Substitutions in a nanobody modeled against ribosome-recycling factor

The target is ribosome-recycling factor from Actinomycetes, possibly a single domain of it: MGVNPTNDGTLIRVAVPQLTEERRRELVKQARHKGEEARVSVRNIRRKAMEELHRIRKEGEAGEDEVGRAEKDLEKTTHQYVTQIDELVKHKEGELLEV

The starting binder is a nanobody (VHH): QVQLQESGGGLVQAGGSLRLSCAASGGTVQEYPMAWFRQAPGKAREFAAGISAYELDIDYEDSVKGRFTISRDNAKNTMYLQMNSLKPEDTAVYYCAAAKRSVGGEWYKLSNYNYWGKGTQVTVSS

Predicted starting complex, target first:
């Protein structure tokens, strides 16, 4: 479907093409893929940060309790971002598939 | 204190499957990394699979990769090990373990773990 502008001297109107059911399902698949990529990226950042915290503890650069708190905060924050990504994908799926 | 109890062990033929469970009581394990270790007769207790809090990091010993799947259900305070395509060399006592702190990628290190179950026997016949 194309853009169908109308110019009658007072208003220009642009019609946005409607998505077919087949196209909506393709976009849902893309959204799921992007969500998985984001989750993987967040987990990789978490992994690298966790390895650095372990090194800091082993090298005595910070106290055991301080590192322990940082580890718990990192895990909780990572989980929150992964959850937000899941909710965004779910919401987008709903928008694309609503009938 | 947290107490861990394994279940689901038994006798199975080669190529078969078993699902182990590790139920925690006396406290939540949601924030704890957890792991499965196994000990074959006459051998040291060795790492098999590990899972971080919130399932954000999962690791497997090479010989079980692709056949074993570790998971957890924090609502049930329980960890699982799905073991598929079992081989006679998988015969061992399987132990669950939990750590109060991050293991830092050193899943294999027994001293990282604060709580241990009593173990469940898995026997794979040829």
């Amino acid at each position: 479907m194309g853009v169908n502008p109308t110019n009658d001297g007072t208003l220009i109107r642009v019609a946005v093409p409607q998505l077919t059911e087949e196209r909506r399902r393709e976009l849902v698949k893309q959204a799921r893929h992007k969500g998985e990529e984001a989750r993987v990226s967040v987990r990789n950042i978490r992994r690298k940060a966790m390895e650095e915290l372990h090194r800091i503890r082993k090298e005595g650069e910070a106290g055991e309790d301080e590192v322990g708190r940082a580890e718990k905060d990192l895990e909780k924050t990572t989980h929150q971002y992964v959850t937000q990504i899941d909710e965004l994908v779910k919401h987008k799926e709903g928008e694309l598939l609503e009938v | 204190q947290v107490q861990l109890q394994e279940s689901g062990g038994g006798l199975v033929q080669a190529g078969g499957s078993l699902r182990l469970s590790c139920a925690a009581s006396g406290g939540t394990v949601q924030e704890y990394p957890m792991a499965w270790f196994r000990q074959a007769p006459g051998k040291a207790r060795e790492f098999a699979a590990g899972i971080s809090a919130y399932e954000l990091d999962i690791d497997y010993e090479d010989s079980v990769k692709g056949r074993f799947t570790i998971s957890r259900d924090n609502a049930k305070n329980t960890m699982y090990l799905q073991m598929n395509s079992l081989k006679p060399e998988d015969t061992a006592v399987y132990y669950c373990a939990a750590a109060k702190r991050s293991v830092g990628g050193e899943w294999y290190k027994l001293s990282n773990y604060n709580y241990w179950g009593k173990g469940t026997q898995v026997t794979v016949s040829s």

Residues are numbered sequentially along each chain, without an antibody numbering scheme. The site is a helical surface rich in charged side chains. In the binder's CDR2, Y54 lies against target E75, K76 and H79, L56 against R46, E75 and T78, and D57 forms salt bridges with R46 and R47. In CDR3, R101 pairs with target E64 and D65, S102 meets E71, and E106 engages H54 and K58.

All structures and effects on binding described here come from computation and have not been tested experimentally. Each candidate is built from, and compared with, the best design so far, called the reference.

Introduced into the starting binder, Y54F/L56I is a large predicted setback for binding. The model no longer places the nanobody reliably, so the new contacts cannot be read. Phenylalanine removes the hydroxyl from the ring lying against target E75, K76 and H79, while isoleucine moves a branch closer to the backbone beside R46 and T78. Either could disturb the fit.

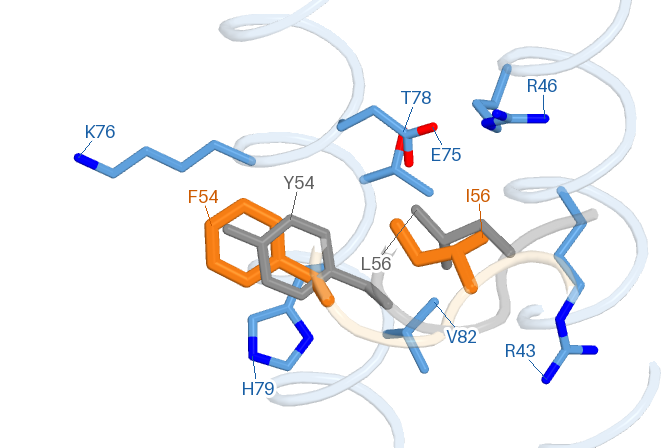
Y54F/L56I near target R46, E75, K76 and H79, with old side chains in gray, new ones in orange and target residues in blue. These views use one predicted model apiece and draw its polar contacts as dashes; a bond that most other predictions lack is treated as absent in the text.

If L56M alone is engineered into the binder, the target is expected to find it a much looser partner. Leucine's packing against target R46, E75 and T78 gives way to an uncertain binding mode. Methionine is also hydrophobic but is longer and more flexible, and this starting interface may be unable to hold it in place.

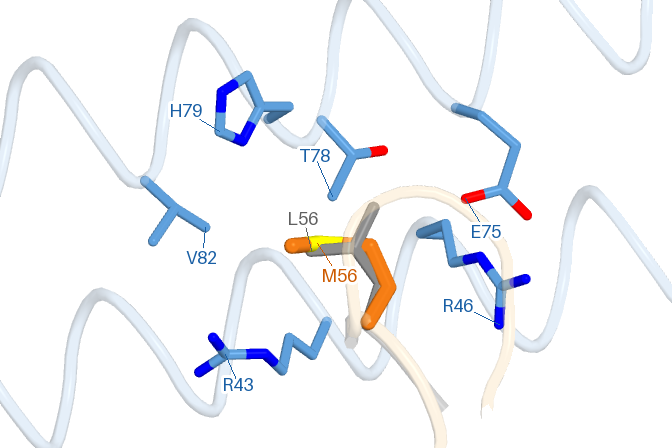
L56M beside target R43, R46, E75, T78, H79 and V82.

Y54D/E55V/L56A yields a far looser binder in the model, again without a dependable placement. Binder E55 only grazes target R43, but its two neighbors supply packing. Alanine removes most of one hydrophobic side chain, and aspartate replaces a ring with a negative charge near target E75, both plausible costs.

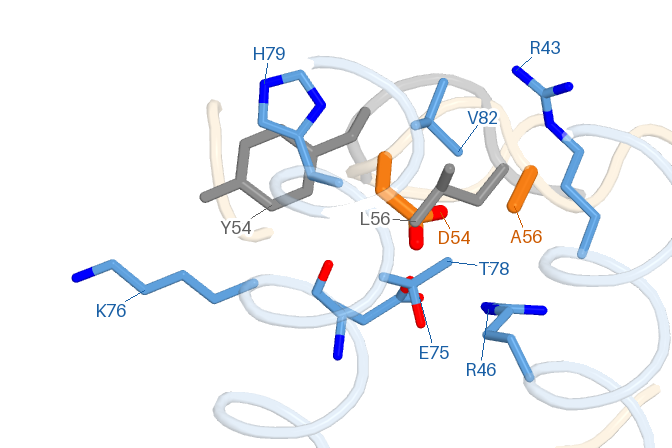
Y54D and L56A, laid onto the reference pose, near target R46, E75, K76 and H79.

Predicted affinity after A53G stands about level with that of the reference. Alanine scarcely reaches target E75, whereas glycine makes a backbone hydrogen bond to it, and binder S102 gains one to target R57. The flexibility of glycine may offset these additions, and the substitution is not retained.

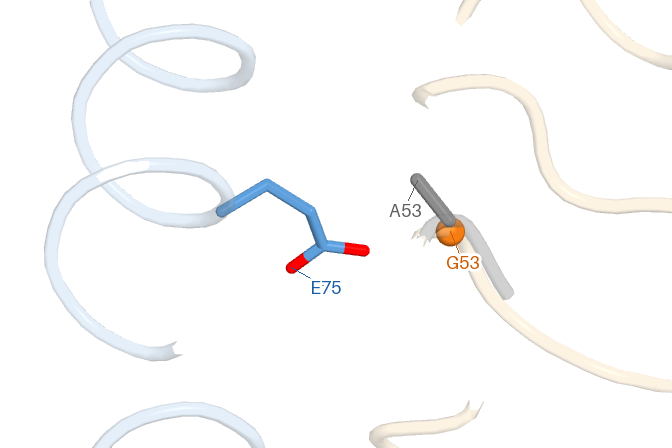
A53G beside target E75.

Y54S/L56Y/G104S is a severe setback for modeled binding. No reliable arrangement emerges. Serine gives up the aromatic surface facing target K76 and H79, and tyrosine may be too bulky for leucine's place between R46 and T78. The effect of serine at binder position 104, where glycine just brushes target H54, cannot be separated from these.

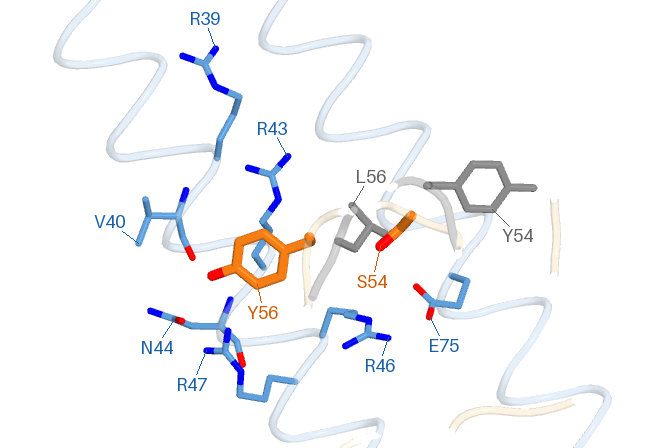
Y54S and L56Y, laid onto the reference pose, with target residues including R43, R46, R47 and E75.

With L56E, the target is predicted to find the binder a much looser partner. Glutamate might in principle pair with target R46, but the model settles on no clear complex. Leucine also lies against target E75, so a carboxylate here probably brings repulsion along with the loss of hydrophobic packing.

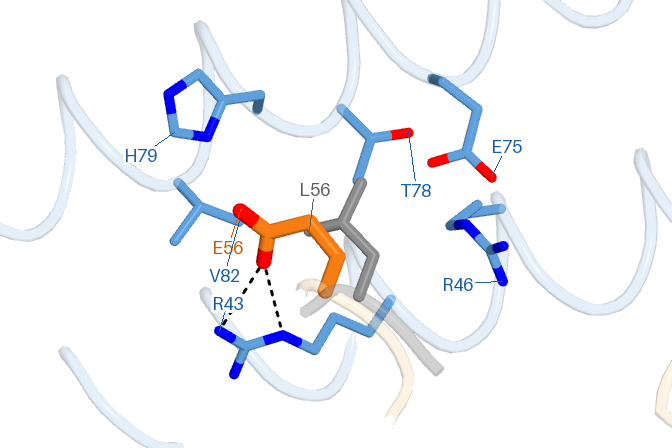
L56E among target R43, R46, E75 and T78.

L56K/R101H likewise yields a far weaker predicted binder. Its position on the target is unresolved. Lysine would put a positive charge near target R46, while the shorter, mostly neutral histidine is unlikely to keep arginine's salt bridges with E64 and D65. Since uncharged methionine also fares poorly at binder position 56, charge alone cannot explain that position's sensitivity.

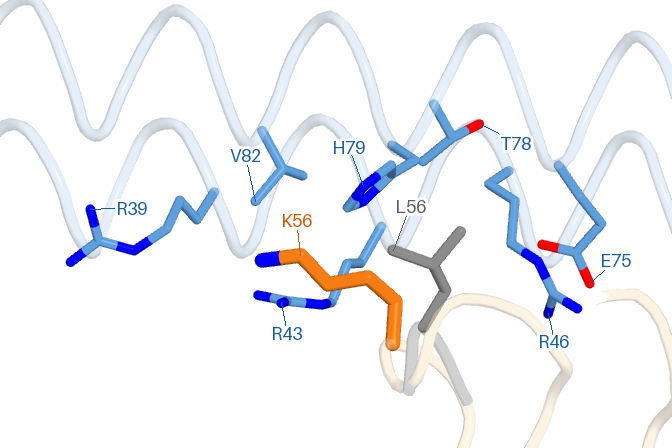
L56K, laid onto the reference pose, near target R43, R46, E75 and T78.

Computed affinity after A53G/G104N/Y113W stands roughly level with the reference. Asparagine at 104 packs against target E51 and H54, where glycine offered almost nothing, and the backbone of binder L56 gains a hydrogen bond to target R43. However, binder S102 loses its packing on target E71, and E106 its salt bridge with K58. Position 53 only skims target E75, and position 113 makes no lasting contact with either ring. Gains and losses appear to cancel, and the starting design remains the reference.

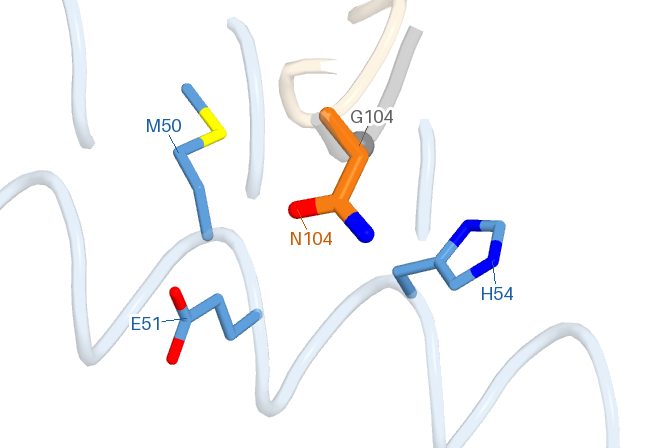
G104N beside target M50, E51 and H54.

Introduced together, S52G/A53P/E106I is a predicted setback for binding. The new interface is too uncertain to describe. Isoleucine cannot reproduce glutamate's hydrogen bond to target H54 or its salt bridge with K58. Binder S52 and A53 make only glancing contacts, but a flexible glycine followed by a rigid proline could reshape CDR2.

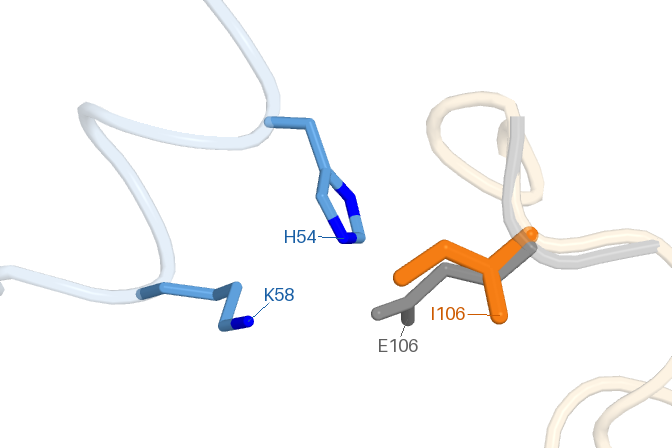
E106I, laid onto the reference pose, near target H54 and K58.

If S52I/E55M is engineered into the binder, the target is expected to find it a far looser partner. The original residues lie only lightly against the target, serine near R46 and E75 and glutamate near R43, and the variant has no trustworthy placement. These contacts explain little, although isoleucine may crowd a space suited to a small polar side chain.

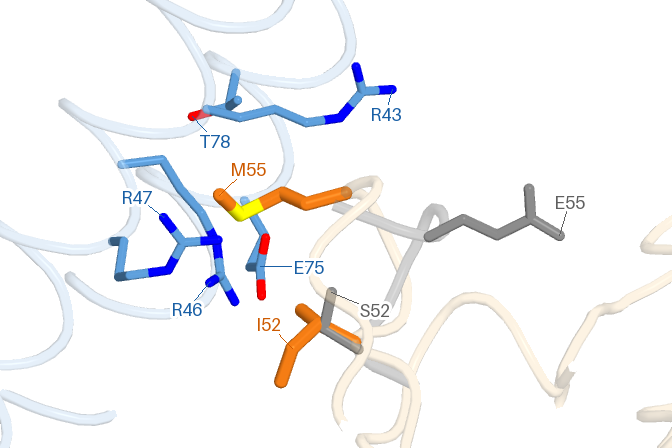
S52I/E55M, laid onto the reference pose, near target R43, R46, R47, E75 and T78.

Q30R/S102D/G104N yields a tighter predicted binder of the target. At binder position 102, serine engaged only target E71. Aspartate keeps the backbone hydrogen bond to E71, forms a salt bridge with R46, packs against M50 and H54, and hydrogen bonds to H54. Binder N104 also rests on H54, while position 30 has no stable contact before or after. The gains apparently outweigh the approach of D102 to the like charge of target E75 and the loss of binder E106's salt bridge with K58. The new ion pair is an attractive explanation, but it is not isolated. All three substitutions pass into the reference.

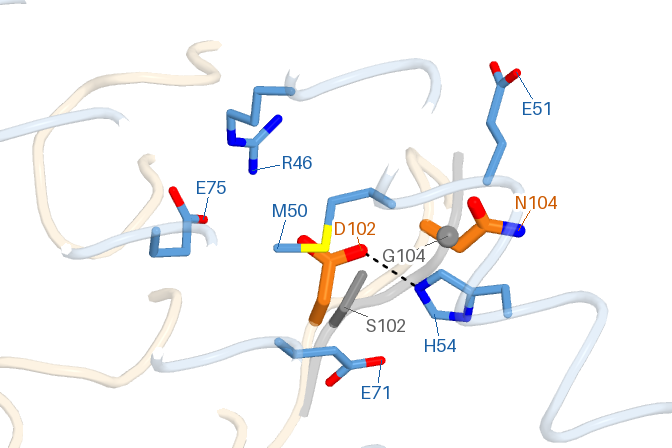
S102D/G104N among target R46, M50, E51, H54, E71 and E75.

Modeled affinity after R101F stands above that of this new reference. Arginine formed a salt bridge with target E64 but also lay against the positive R57. Phenylalanine instead packs across R57, E64, G68 and E71. A neutral ring plausibly suits this patch because it covers the aliphatic parts of charged side chains, and the space left by glycine, without repulsion. Binder Y32 also comes to rest on target K72, and D102 is no longer close to the charge of E75. R101F is carried forward.

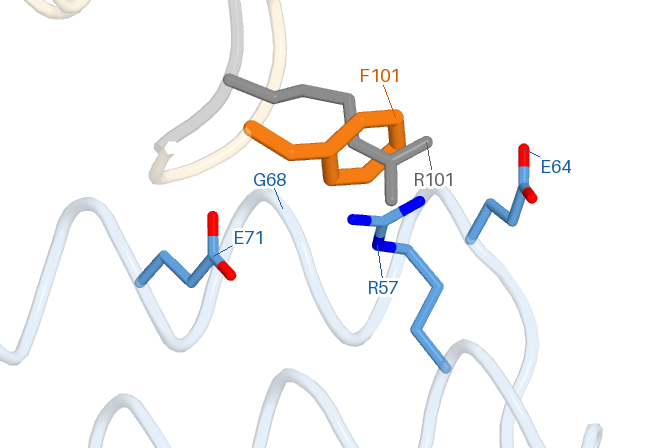
R101F against target R57, E64, G68 and E71.

F101R/D102S/N104G, which restores the original CDR3, is a large setback for predicted binding. Arginine regains its salt bridge with target E64 but again approaches R57. Serine makes backbone hydrogen bonds to H54, R57 and E71, yet loses the R46 salt bridge and the M50 packing. Glycine largely lets go of H54, and binder Y32 leaves target K72. Because binder R30 is still present, the result suggests that the earlier gains depend on the CDR3 substitutions as a group.

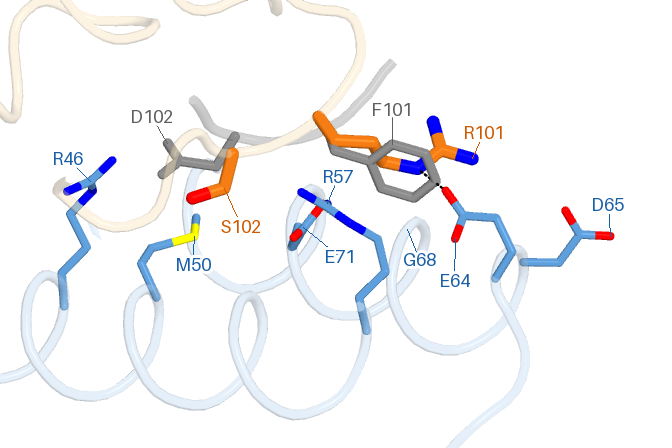
F101R and D102S with target residues including R46, M50, R57, E64 and E71.

If S111E is engineered into the reference, the target is expected to find it an essentially unchanged partner. Neither serine nor glutamate at this CDR3 position maintains contact with the target, so the added charge has no evident partner. Serine is kept.

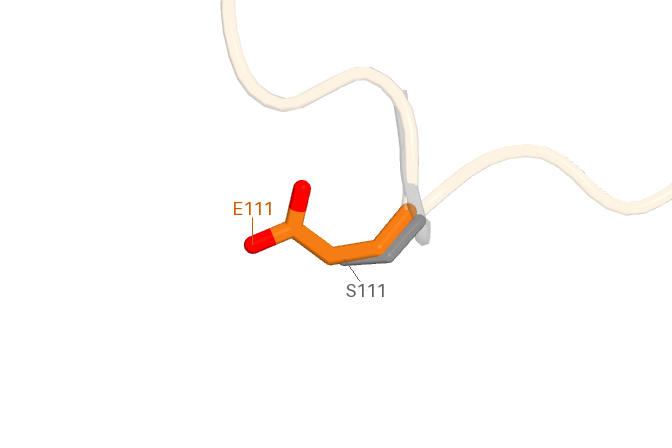
S111E, with no target residue close enough to be drawn.

D57H yields a much looser binder in the model. In the current reference, binder D57 makes only marginal contact with target R46, yet histidine leaves the complex without a well-defined geometry. So faint a contact does not account for the loss. Aspartate may support the shape of CDR2, or offer a favorable charge near the target's arginines.

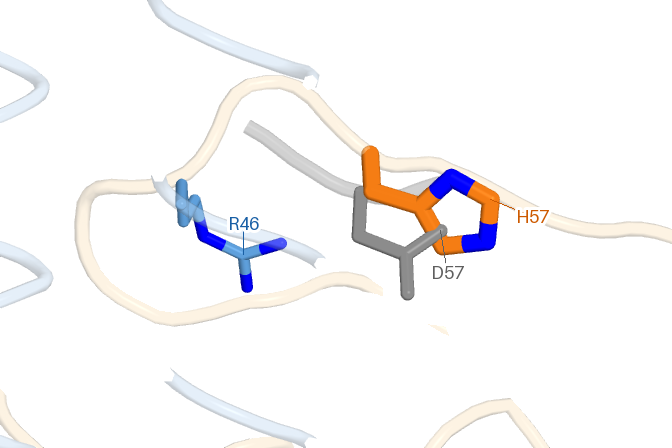
D57H, laid onto the reference pose, near target R46.

Predicted affinity after L56M/V103P stands above that of the reference. Methionine keeps leucine's packing against target R46, E75, T78 and H79 and extends it to V82. Its backbone hydrogen bonds to R43 and E75, and the backbones of binder A53 and Y54 also bond to E75, suggesting that CDR2 sits more snugly. Position 103 has no persistent contact as valine or proline, though proline may stiffen CDR3. Since L56M alone was strongly unfavorable in the starting design, any benefit from it seems to depend on the intervening substitutions or on P103. Both substitutions enter the reference.

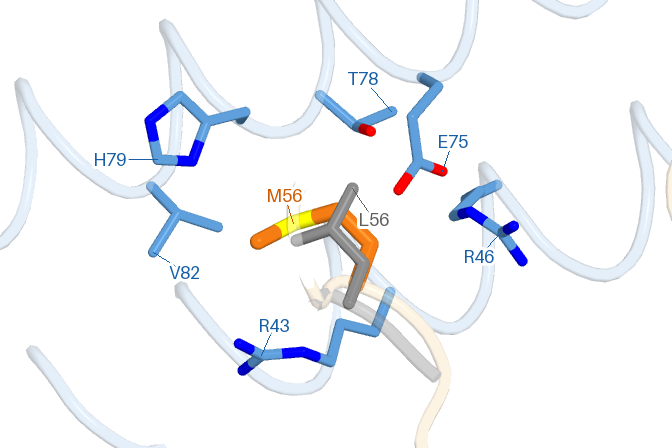
L56M among target R43, R46, E75, T78, H79 and V82.

Introduced into this reference, M56L/N104G is a setback for computed binding. Leucine no longer reaches target V82, and the backbone hydrogen bonds from binder positions 53, 54 and 56 disappear. Glycine gives up packing against target E51 and H54, and binder Y32 loses K72. New hydrogen bonds from binder D102, P103 and E106 to target H54 apparently do not compensate. With proline retained, the comparison supports M56 and N104 jointly without separating them.

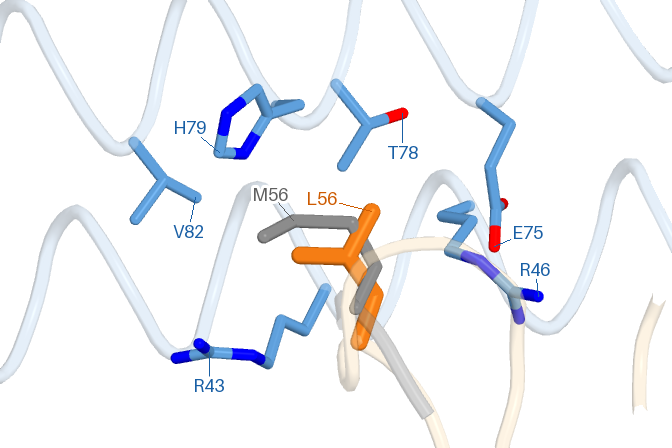
M56L among target R43, R46, E75, T78, H79 and V82.

With Y32W/Y54F/D102N, the target is predicted to find the binder a looser partner. Tryptophan only brushes target K72, where tyrosine packed, and phenylalanine preserves the contacts of binder Y54. Asparagine keeps the contacts with target M50 and E71 but reduces the R46 salt bridge to a hydrogen bond. Nearby, binder F101 gains target V67, and N104 trades E51 for M50. The lost ion pair and poorer K72 packing are the likeliest costs, and the reference is unchanged.

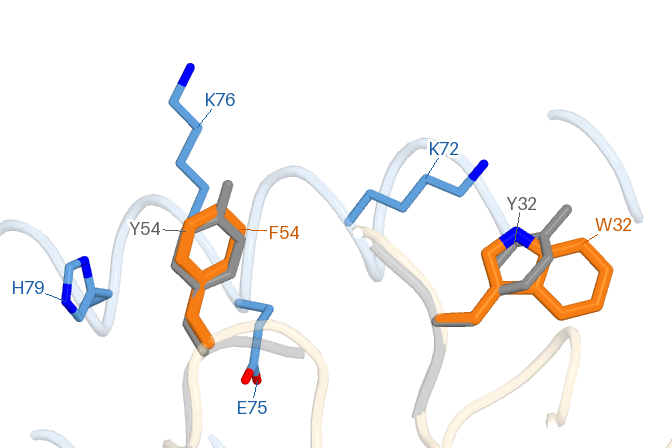
Y32W and Y54F near target K72, E75, K76 and H79.

The best design overall carries Q30R/L56M/R101F/S102D/V103P/G104N and is predicted, with a confidently modeled interface, to bind far better than the start: QVQLQESGGGLVQAGGSLRLSCAASGGTVREYPMAWFRQAPGKAREFAAGISAYEMDIDYEDSVKGRFTISRDNAKNTMYLQMNSLKPEDTAVYYCAAAKFDPNGEWYKLSNYNYWGKGTQVTVSS

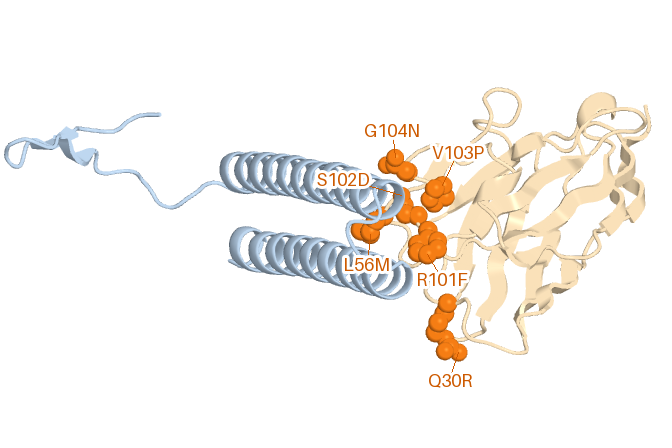
The final complex, with the target in pale blue, the binder in pale orange and side chains that differ from the start as orange spheres.

For this target, the predictions favor a binder anchored by both CDR2 and CDR3. In CDR3, they favor a neutral aromatic ring at 101 over target R57, E64, G68 and E71, a short acidic side chain at 102 to pair with R46 beside M50, and asparagine at 104 against E51 and H54. In CDR2, they favor an aromatic residue at 54 against target K76 and H79, and a hydrophobic one at 56, with methionine reaching V82 and favored only alongside the remodeled CDR3. Target E75 takes hydrogen bonds from binder S52 and the backbone at 53, 54 and 56. In CDR1, binder Y32 and E31 lie against target K72, and E31 pairs with K76. Binder R30 and P103 have no demonstrated role of their own.

The predictions argue against a positive charge at binder position 101, glutamate at 56 and histidine at 57. Less certainly, because these changes occur only in combination, they discourage shrinking positions 54 and 56, enlarging 52 or 32, and removing the charge at 102. CDR2 is especially sensitive, and a substitution there is best judged in the context of the other loops.